The target is a DUF952 domain-containing protein from Saccharomycetales, possibly just one domain of it: MVLYKILNEAPAEAAKDGSVPASTVLPLTPLDAKDGFIHLSTGDQLEGTLNAFFSDSTSVVLLYIDAPNSKESPILEGKTGNRPDSIIKWDWVESRKTYFAHIYGNLTNGDITKVVSITKSGARWENLDL

The starting binder is a nanobody (VHH): QVQLVESGGGLVQPRGSLRLSCAASGFTLNGYITSWYRQAPGKEREMVSTIVIKTGIINYSDSVKGRFTISRDNAKNTVYLHMNSLKPEDTAVYYCNANIAGRNPWGQGTQVTVSS

Folding the sequences together gives this model.
Amino acid sequence: MVLYKILNEAPAEAAKDGSVPASTVLPLTPLDAKDGFIHLSTGDQLEGTLNAFFSDSTSVVLLYIDAPNSKESPILEGKTGNRPDSIIKWDWVESRKTYFAHIYGNLTNGDITKVVSITKSGARWENLDL
Amino acid sequence: QVQLVESGGGLVQPRGSLRLSCAASGFTLNGYITSWYRQAPGKEREMVSTIVIKTGIINYSDSVKGRFTISRDNAKNTVYLHMNSLKPEDTAVYYCNANIAGRNPWGQGTQVTVSS
Repeated sequence: MVLYKILNEAPAEAAKDGSVPASTVLPLTPLDAKDGFIHLSTGDQLEGTLNAFFSDSTSVVLLYIDAPNSKESPILEGKTGNRPDSIIKWDWVESRKTYFAHIYGNLTNGDITKVVSITKSGARWENLDL
Repeated sequence: QVQLVESGGGLVQPRGSLRLSCAASGFTLNGYITSWYRQAPGKEREMVSTIVIKTGIINYSDSVKGRFTISRDNAKNTVYLHMNSLKPEDTAVYYCNANIAGRNPWGQGTQVTVSS
């Protein structure tokens, strides 16, 4: 399944033009560092998350992360080779009343399949072109 | 200034043991992700083990599970890698990494050589 990391801008470490080694570690956002895990969204969760936390932004960057299909289980599985920092755990988020995927470890360039900018089509985030 | 220094590498026989140390200065490891990576000649750098300091979640690559143990000493601001049952394929330069918001400091590396 595809999971998404929402960023205001793409860090240089995320480049997919062949200039960045796959093992290159992406820097944590301040929020991810504070919480101790990397926040991800499913495709179905993007619109809600963008409107809740990125409503003042006119554009964002999505990092596409190909992950094991584990939404029926809270148990994480590493996705990319011998890299335990690609392990995804589904945690209950009480304020949203649903499970969100979190990476407990590092995200590397090799974990990213695609980097896409998206723009807000109107007053709110909607009709996302994924 | 933010710095990581690895130590404890060396030459060891197969099935032997070794302990690597990663000492941090200029920042506290608390609240960060600390990892051990290794790079063998002609190969890409690969992750060996990760500890998420805030949550205590530890993970290992499949190639080292059951043989290697990551641990920390917060008083010494240091993370360790205990390597047991060493194999020739564990021969590599071992690097420590800390992921700090906006920064990814790396150590200089320490050589581990497992003789065949």

The target site is mostly loops, spanning Val25 to Pro30, Ala33 to Gly36, Pro84 to Ile87, Lys89, and Tyr104 to Asn106. Numbering is sequential along each chain, without an antibody scheme. All structures are models, and effects on binding are predicted from them, not measured. Each round starts from the best design so far, called the reference.

What does I33L/K54Y do to the starting nanobody?

It is predicted to bind worse. In the reference, CDR1 Ile33 rests against target Leu28 and Gly105, while CDR2 Lys54 hydrogen-bonds to the backbone of target Lys34. Leucine branches differently and tyrosine replaces a flexible amine with a ring, but the variant cannot be placed reliably, so its contacts are unknown.

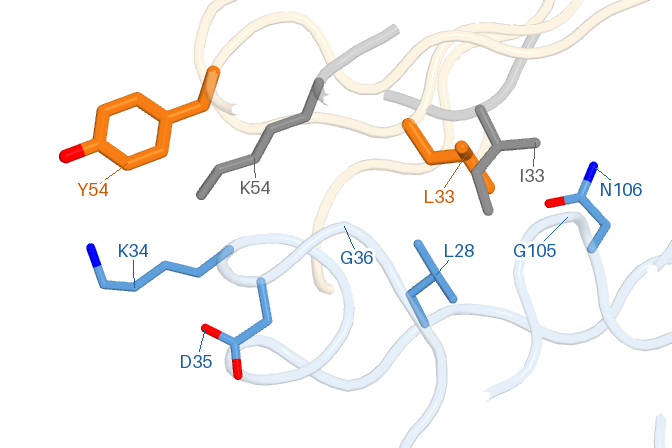
I33L/K54Y near target Leu28, Lys34 and Gly105, with old side chains gray, new ones orange and target residues blue. Throughout, dashed lines are the polar contacts of just the one model drawn; the text follows the consensus of the predictions, so the two can differ.

How does I33L/N99D fare?

The modelled interface deteriorates sharply, leaving no dependable pose. CDR3 Asn99 normally hydrogen-bonds to target Asn106 and the backbone of target Leu26 and Leu28. Aspartate has a similar shape but is charged and lacks the amide donor, which may compound any cost of the Ile33 swap.

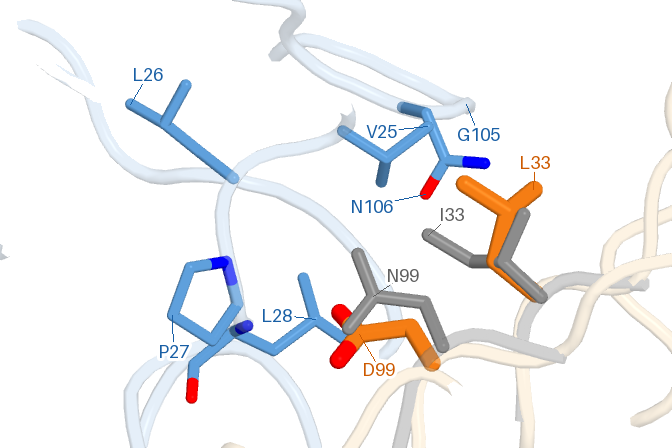
I33L/N99D overlaid on the reference pose, beside target Leu26, Leu28 and Asn106.

What about I33F/N104P?

These swaps are predicted to destabilize the complex. The binder's Asn104, in CDR3, hydrogen-bonds to the backbone of target Val25 and lies against target Pro27. Proline cannot donate a hydrogen bond, and phenylalanine may crowd target Leu28, though the pose is too uncertain to tell.

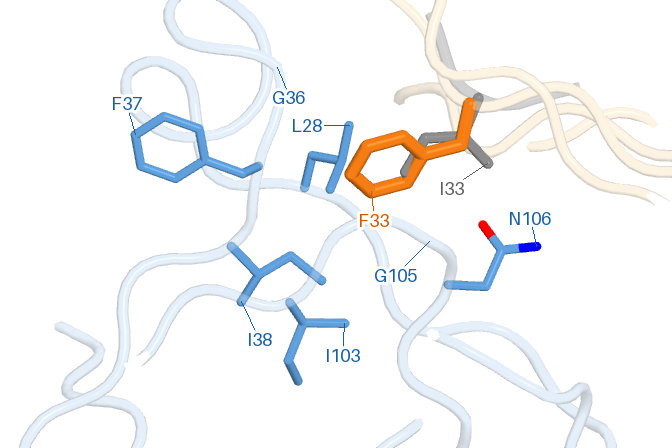
I33F among target Leu28, Phe37, Ile38 and Gly105.

What happens when V52D/N104K adds two charges?

Predicted binding is much worse, with no settled pose. CDR2 Val52 sits against target Gly36 and Tyr104, where aspartate would probably shed water without compensation. Lysine may also be too long to reproduce the bond from binder Asn104 to target Val25.

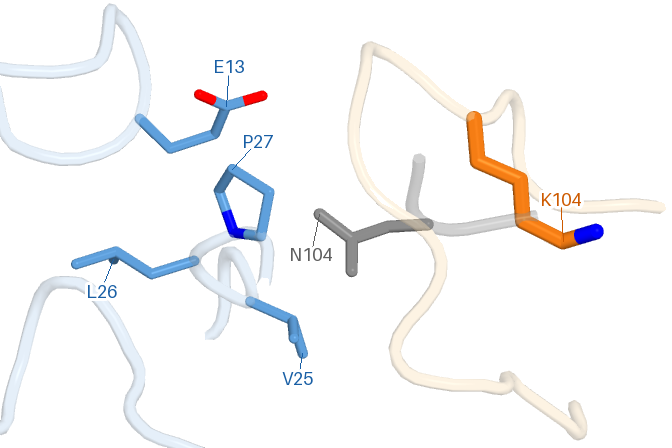
N104K overlaid on the reference pose, near target Glu13, Val25 and Pro27.

Where does I33K/K54H lead?

The modelled interface deteriorates badly. The new contacts are unresolved, but lysine would bring charge against nonpolar target Leu28, and the shorter histidine might not reach the backbone of target Lys34.

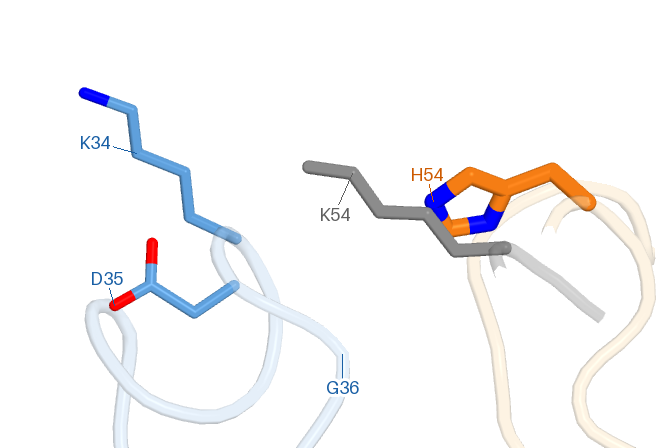
K54H overlaid on the reference pose, beside target Lys34, Asp35 and Gly36.

What is the effect of S35G/V52A/N104L?

The trio is predicted to destabilize the complex strongly, and no clear pose emerges. Glycine removes the CDR1 hydroxyl that bonds to target Asn106, alanine offers less surface to target Gly36 and Tyr104, and leucine's side chain cannot hydrogen-bond to target Val25. Any of these could contribute.

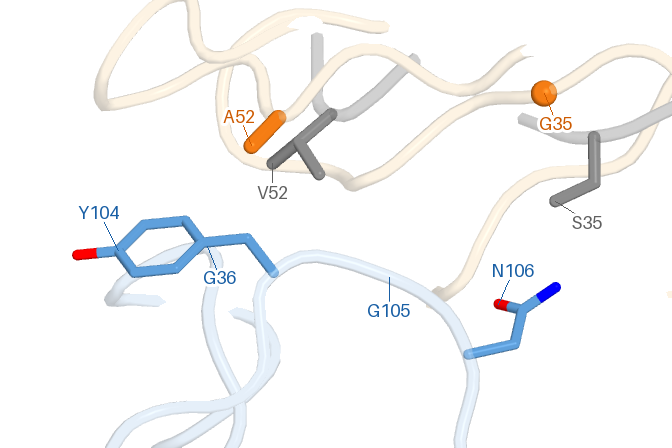
S35G/V52A near target Gly36, Tyr104 and Asn106.

How does I33Y/I57V/N104S compare?

This variant is predicted to bind worse, and its placement is uncertain. Tyrosine may be too bulky beside target Leu28. The other swaps shorten CDR2 Ile57, which leans on target Tyr104, and binder Asn104, which reaches target Val25.

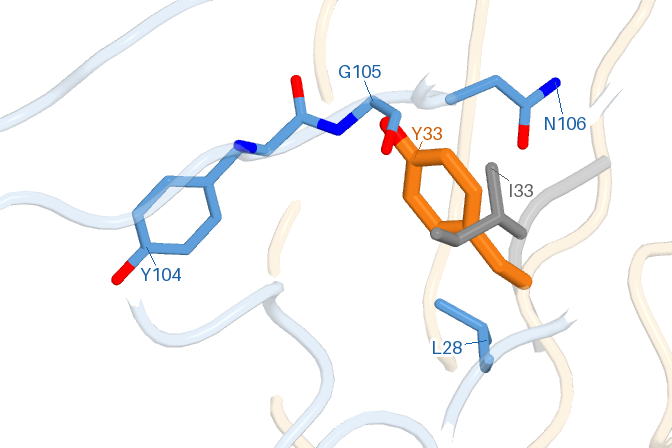
I33Y beside target Leu28, Gly105 and Asn106.

What comes of G31N/S35H/N99S?

The modelled interface deteriorates greatly, with no trustworthy pose. CDR1 Gly31 only grazes target Ala33, but binder Ser35 and Asn99 both bond to target Asn106. Enlarging one partner while shortening the other plausibly breaks that network.

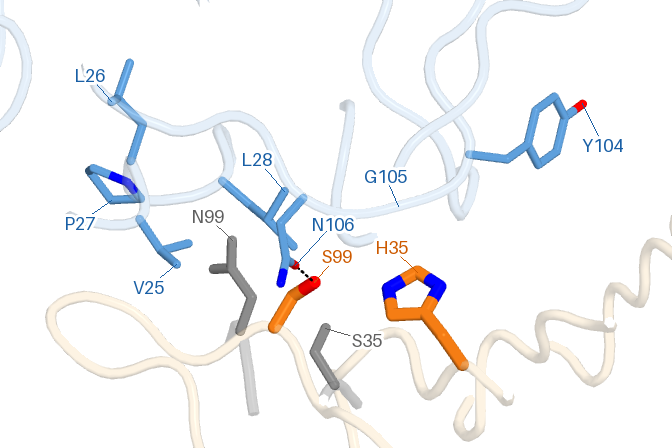
S35H/N99S around target Leu26, Leu28 and Asn106.

And G31N/T55N?

The modelled interface improves, and this design becomes the reference. Like the threonine before it, CDR2 Asn55 lies against target Tyr104, but it adds a hydrogen bond to the backbone of target Gly36. Binder Asn31 still only brushes target Ala33, so the new bond is the likelier cause, although neither swap is tested alone.

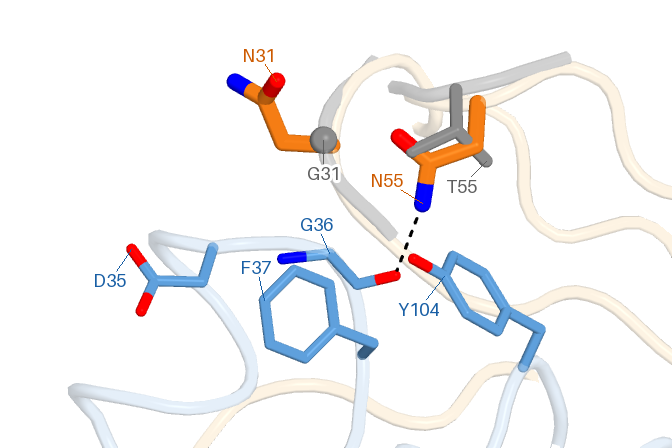
G31N/T55N with target Asp35, Gly36 and Tyr104.

What does L29S/V52I change?

It is predicted to bind much better and is carried forward. In the reference, binder Val52 contacts target Tyr104; isoleucine, one carbon larger, also reaches target Gly36. Nearby, binder Asn31 settles against target Ala33 and Lys34, and binder Lys54 against target Lys34, while binder Asn55 loses its packing with target Tyr104. CDR1 position 29 has no lasting target contact before or after, so any effect there is probably indirect, perhaps through loop shape.

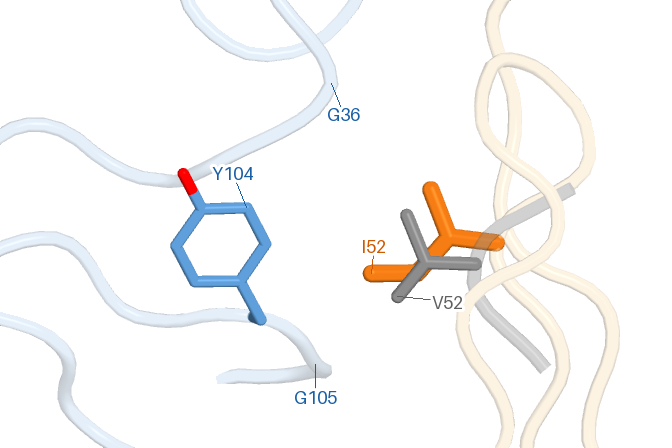
V52I beside target Gly36, Tyr104 and Gly105.

How does the complex respond to I33N/N99V?

The pair is predicted to destabilize it severely. No reliable pose is found, but the chemistry seems mismatched at both places. A polar amide replaces the isoleucine lying against target Leu28, Gly105 and Asn106, while valine's side chain can make none of binder Asn99's hydrogen bonds.

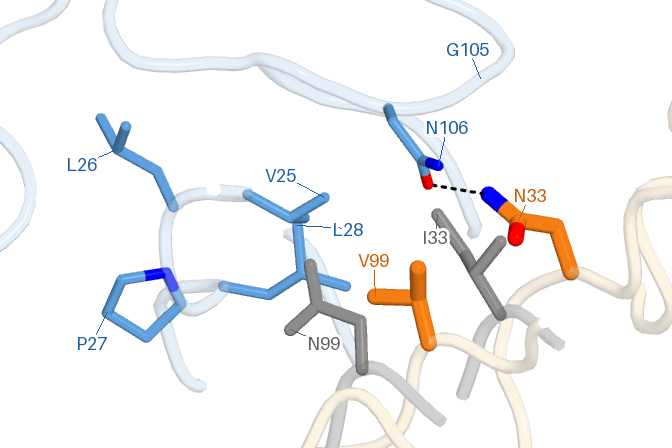
I33N/N99V near target Leu26, Leu28 and Asn106.

What follows from S35A/G102N?

The design is predicted to bind worse. Binder Ala35 loses the hydrogen bond to target Asn106 and hardly meets it. CDR3 Asn102 keeps glycine's backbone-to-backbone bond with target Leu28 and adds contact with target Pro30, which suggests that this extra packing does not repay the missing hydroxyl.

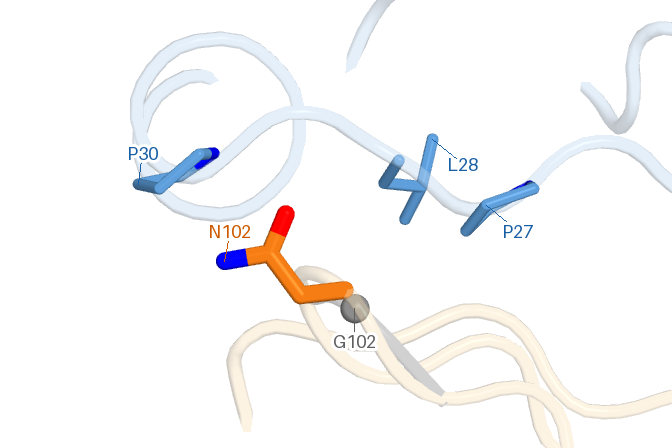
G102N beside target Pro27, Leu28 and Pro30.

What does a round with T50N/I52V/I100T show?

The swaps are predicted to stabilize the complex, and all three enter the reference. CDR2 Asn50 and CDR3 Thr100 lightly touch target Asn106 and Leu28, respectively, where their predecessors make no steady contact. Binder Val52 keeps target Gly36 but leaves target Tyr104, which binder Asn55 regains, and binder Asn59 picks up target Ser86. Binder Tyr37, Lys54 and Asn99 lose packing with target Val25, Lys34 and Pro27, respectively. This mixed exchange does not clearly explain the gain.

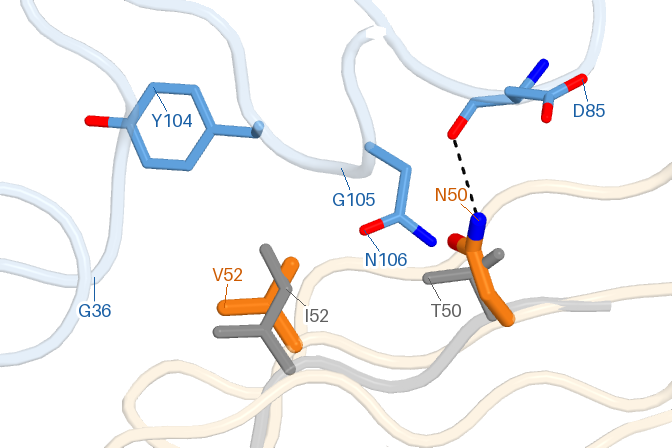
T50N/I52V with target Gly36, Asp85, Tyr104 and Asn106.

What if N31G/N50T/N55T restores three starting residues?

The modelled interface deteriorates markedly. Binder Gly31 only skims target Leu28 and Ala33, where asparagine rests against target Ala33 and Lys34. Binder Thr55 keeps target Tyr104 but loses the bond to target Gly36, and binder position 50 stays marginal. Contacts regained by binder Tyr37, Asn99 and Gly102 apparently fail to compensate, which supports the three asparagines as a group.

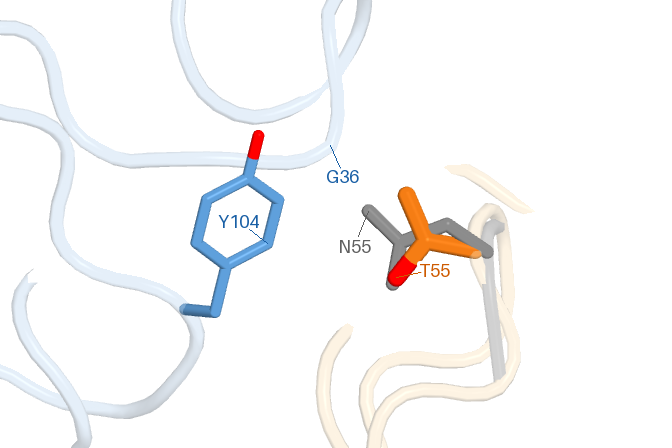
N55T beside target Gly36 and Tyr104.

How does N31K/I57V/N99R turn out?

It is predicted to bind far worse and has no well-defined pose. Arginine is probably too large for binder Asn99's place along the backbone of target Leu26 and Leu28. The new lysine may also repel target Lys34, and valine offers target Tyr104 less surface.

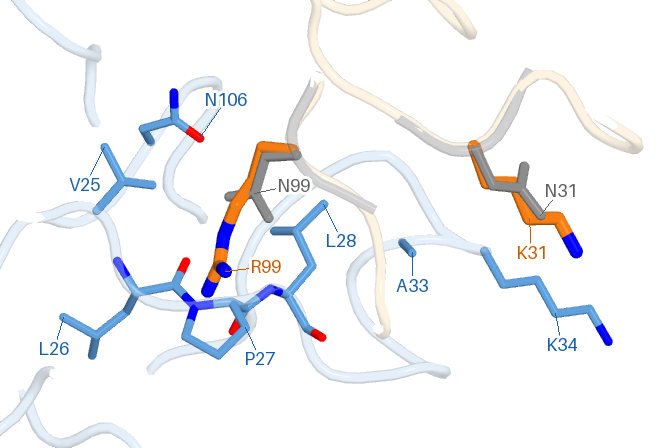
N31K/N99R overlaid on the reference pose, near target Leu28, Lys34 and Asn106.

What results from S35L/N50D/I57L?

A large destabilization of the complex is predicted, with the new contacts undetermined. Leucine at binder position 35 removes the hydroxyl that bonds to target Asn106, aspartate may be repelled by target Asp85, and leucine at binder position 57 changes the shape presented to target Tyr104.

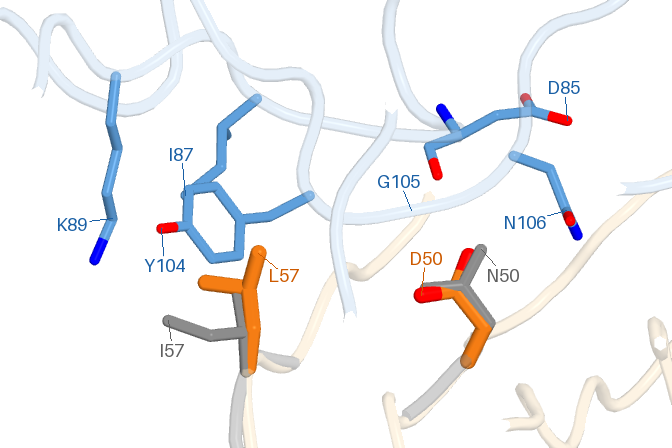
N50D/I57L overlaid on the reference pose, near target Asp85, Tyr104 and Asn106.

The best design overall carries L29S/G31N/T50N/T55N/I100T and is predicted to bind much better than the start, with a confidently modelled interface: QVQLVESGGGLVQPRGSLRLSCAASGFTSNNYITSWYRQAPGKEREMVSNIVIKNGIINYSDSVKGRFTISRDNAKNTVYLHMNSLKPEDTAVYYCNANTAGRNPWGQGTQVTVSS

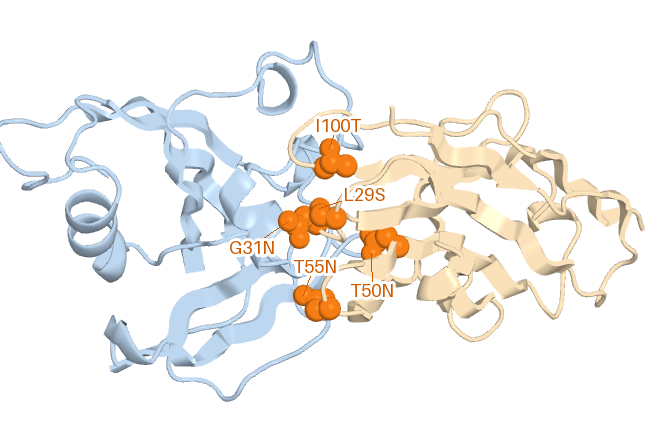
The whole final complex, with the target pale blue, the binder pale orange and side chains that differ from the start as orange spheres.

What does this target want from a binder?

The predictions favor compact, neutral polar side chains that bond to the target's backbone and its Asn106. On the binder, these are Asn99 for target Leu26, Leu28 and Asn106, Ser35 for target Asn106, and Asn55 for target Gly36. Binder Asn31 packs against target Ala33 and Lys34, and binder Lys54 reaches the latter's backbone.

Around those bonds, the models favor branched nonpolar binder residues: Ile33 against target Leu28 and Gly105, valine or isoleucine at position 52 against target Gly36, and Ile57 against target Tyr104. They disfavor designs that replace binder Ile33, Ser35, Asn99 or Asn104, or that put charge at binder positions 33, 52 or 99. Since every round combines swaps, each single-position preference remains an inference.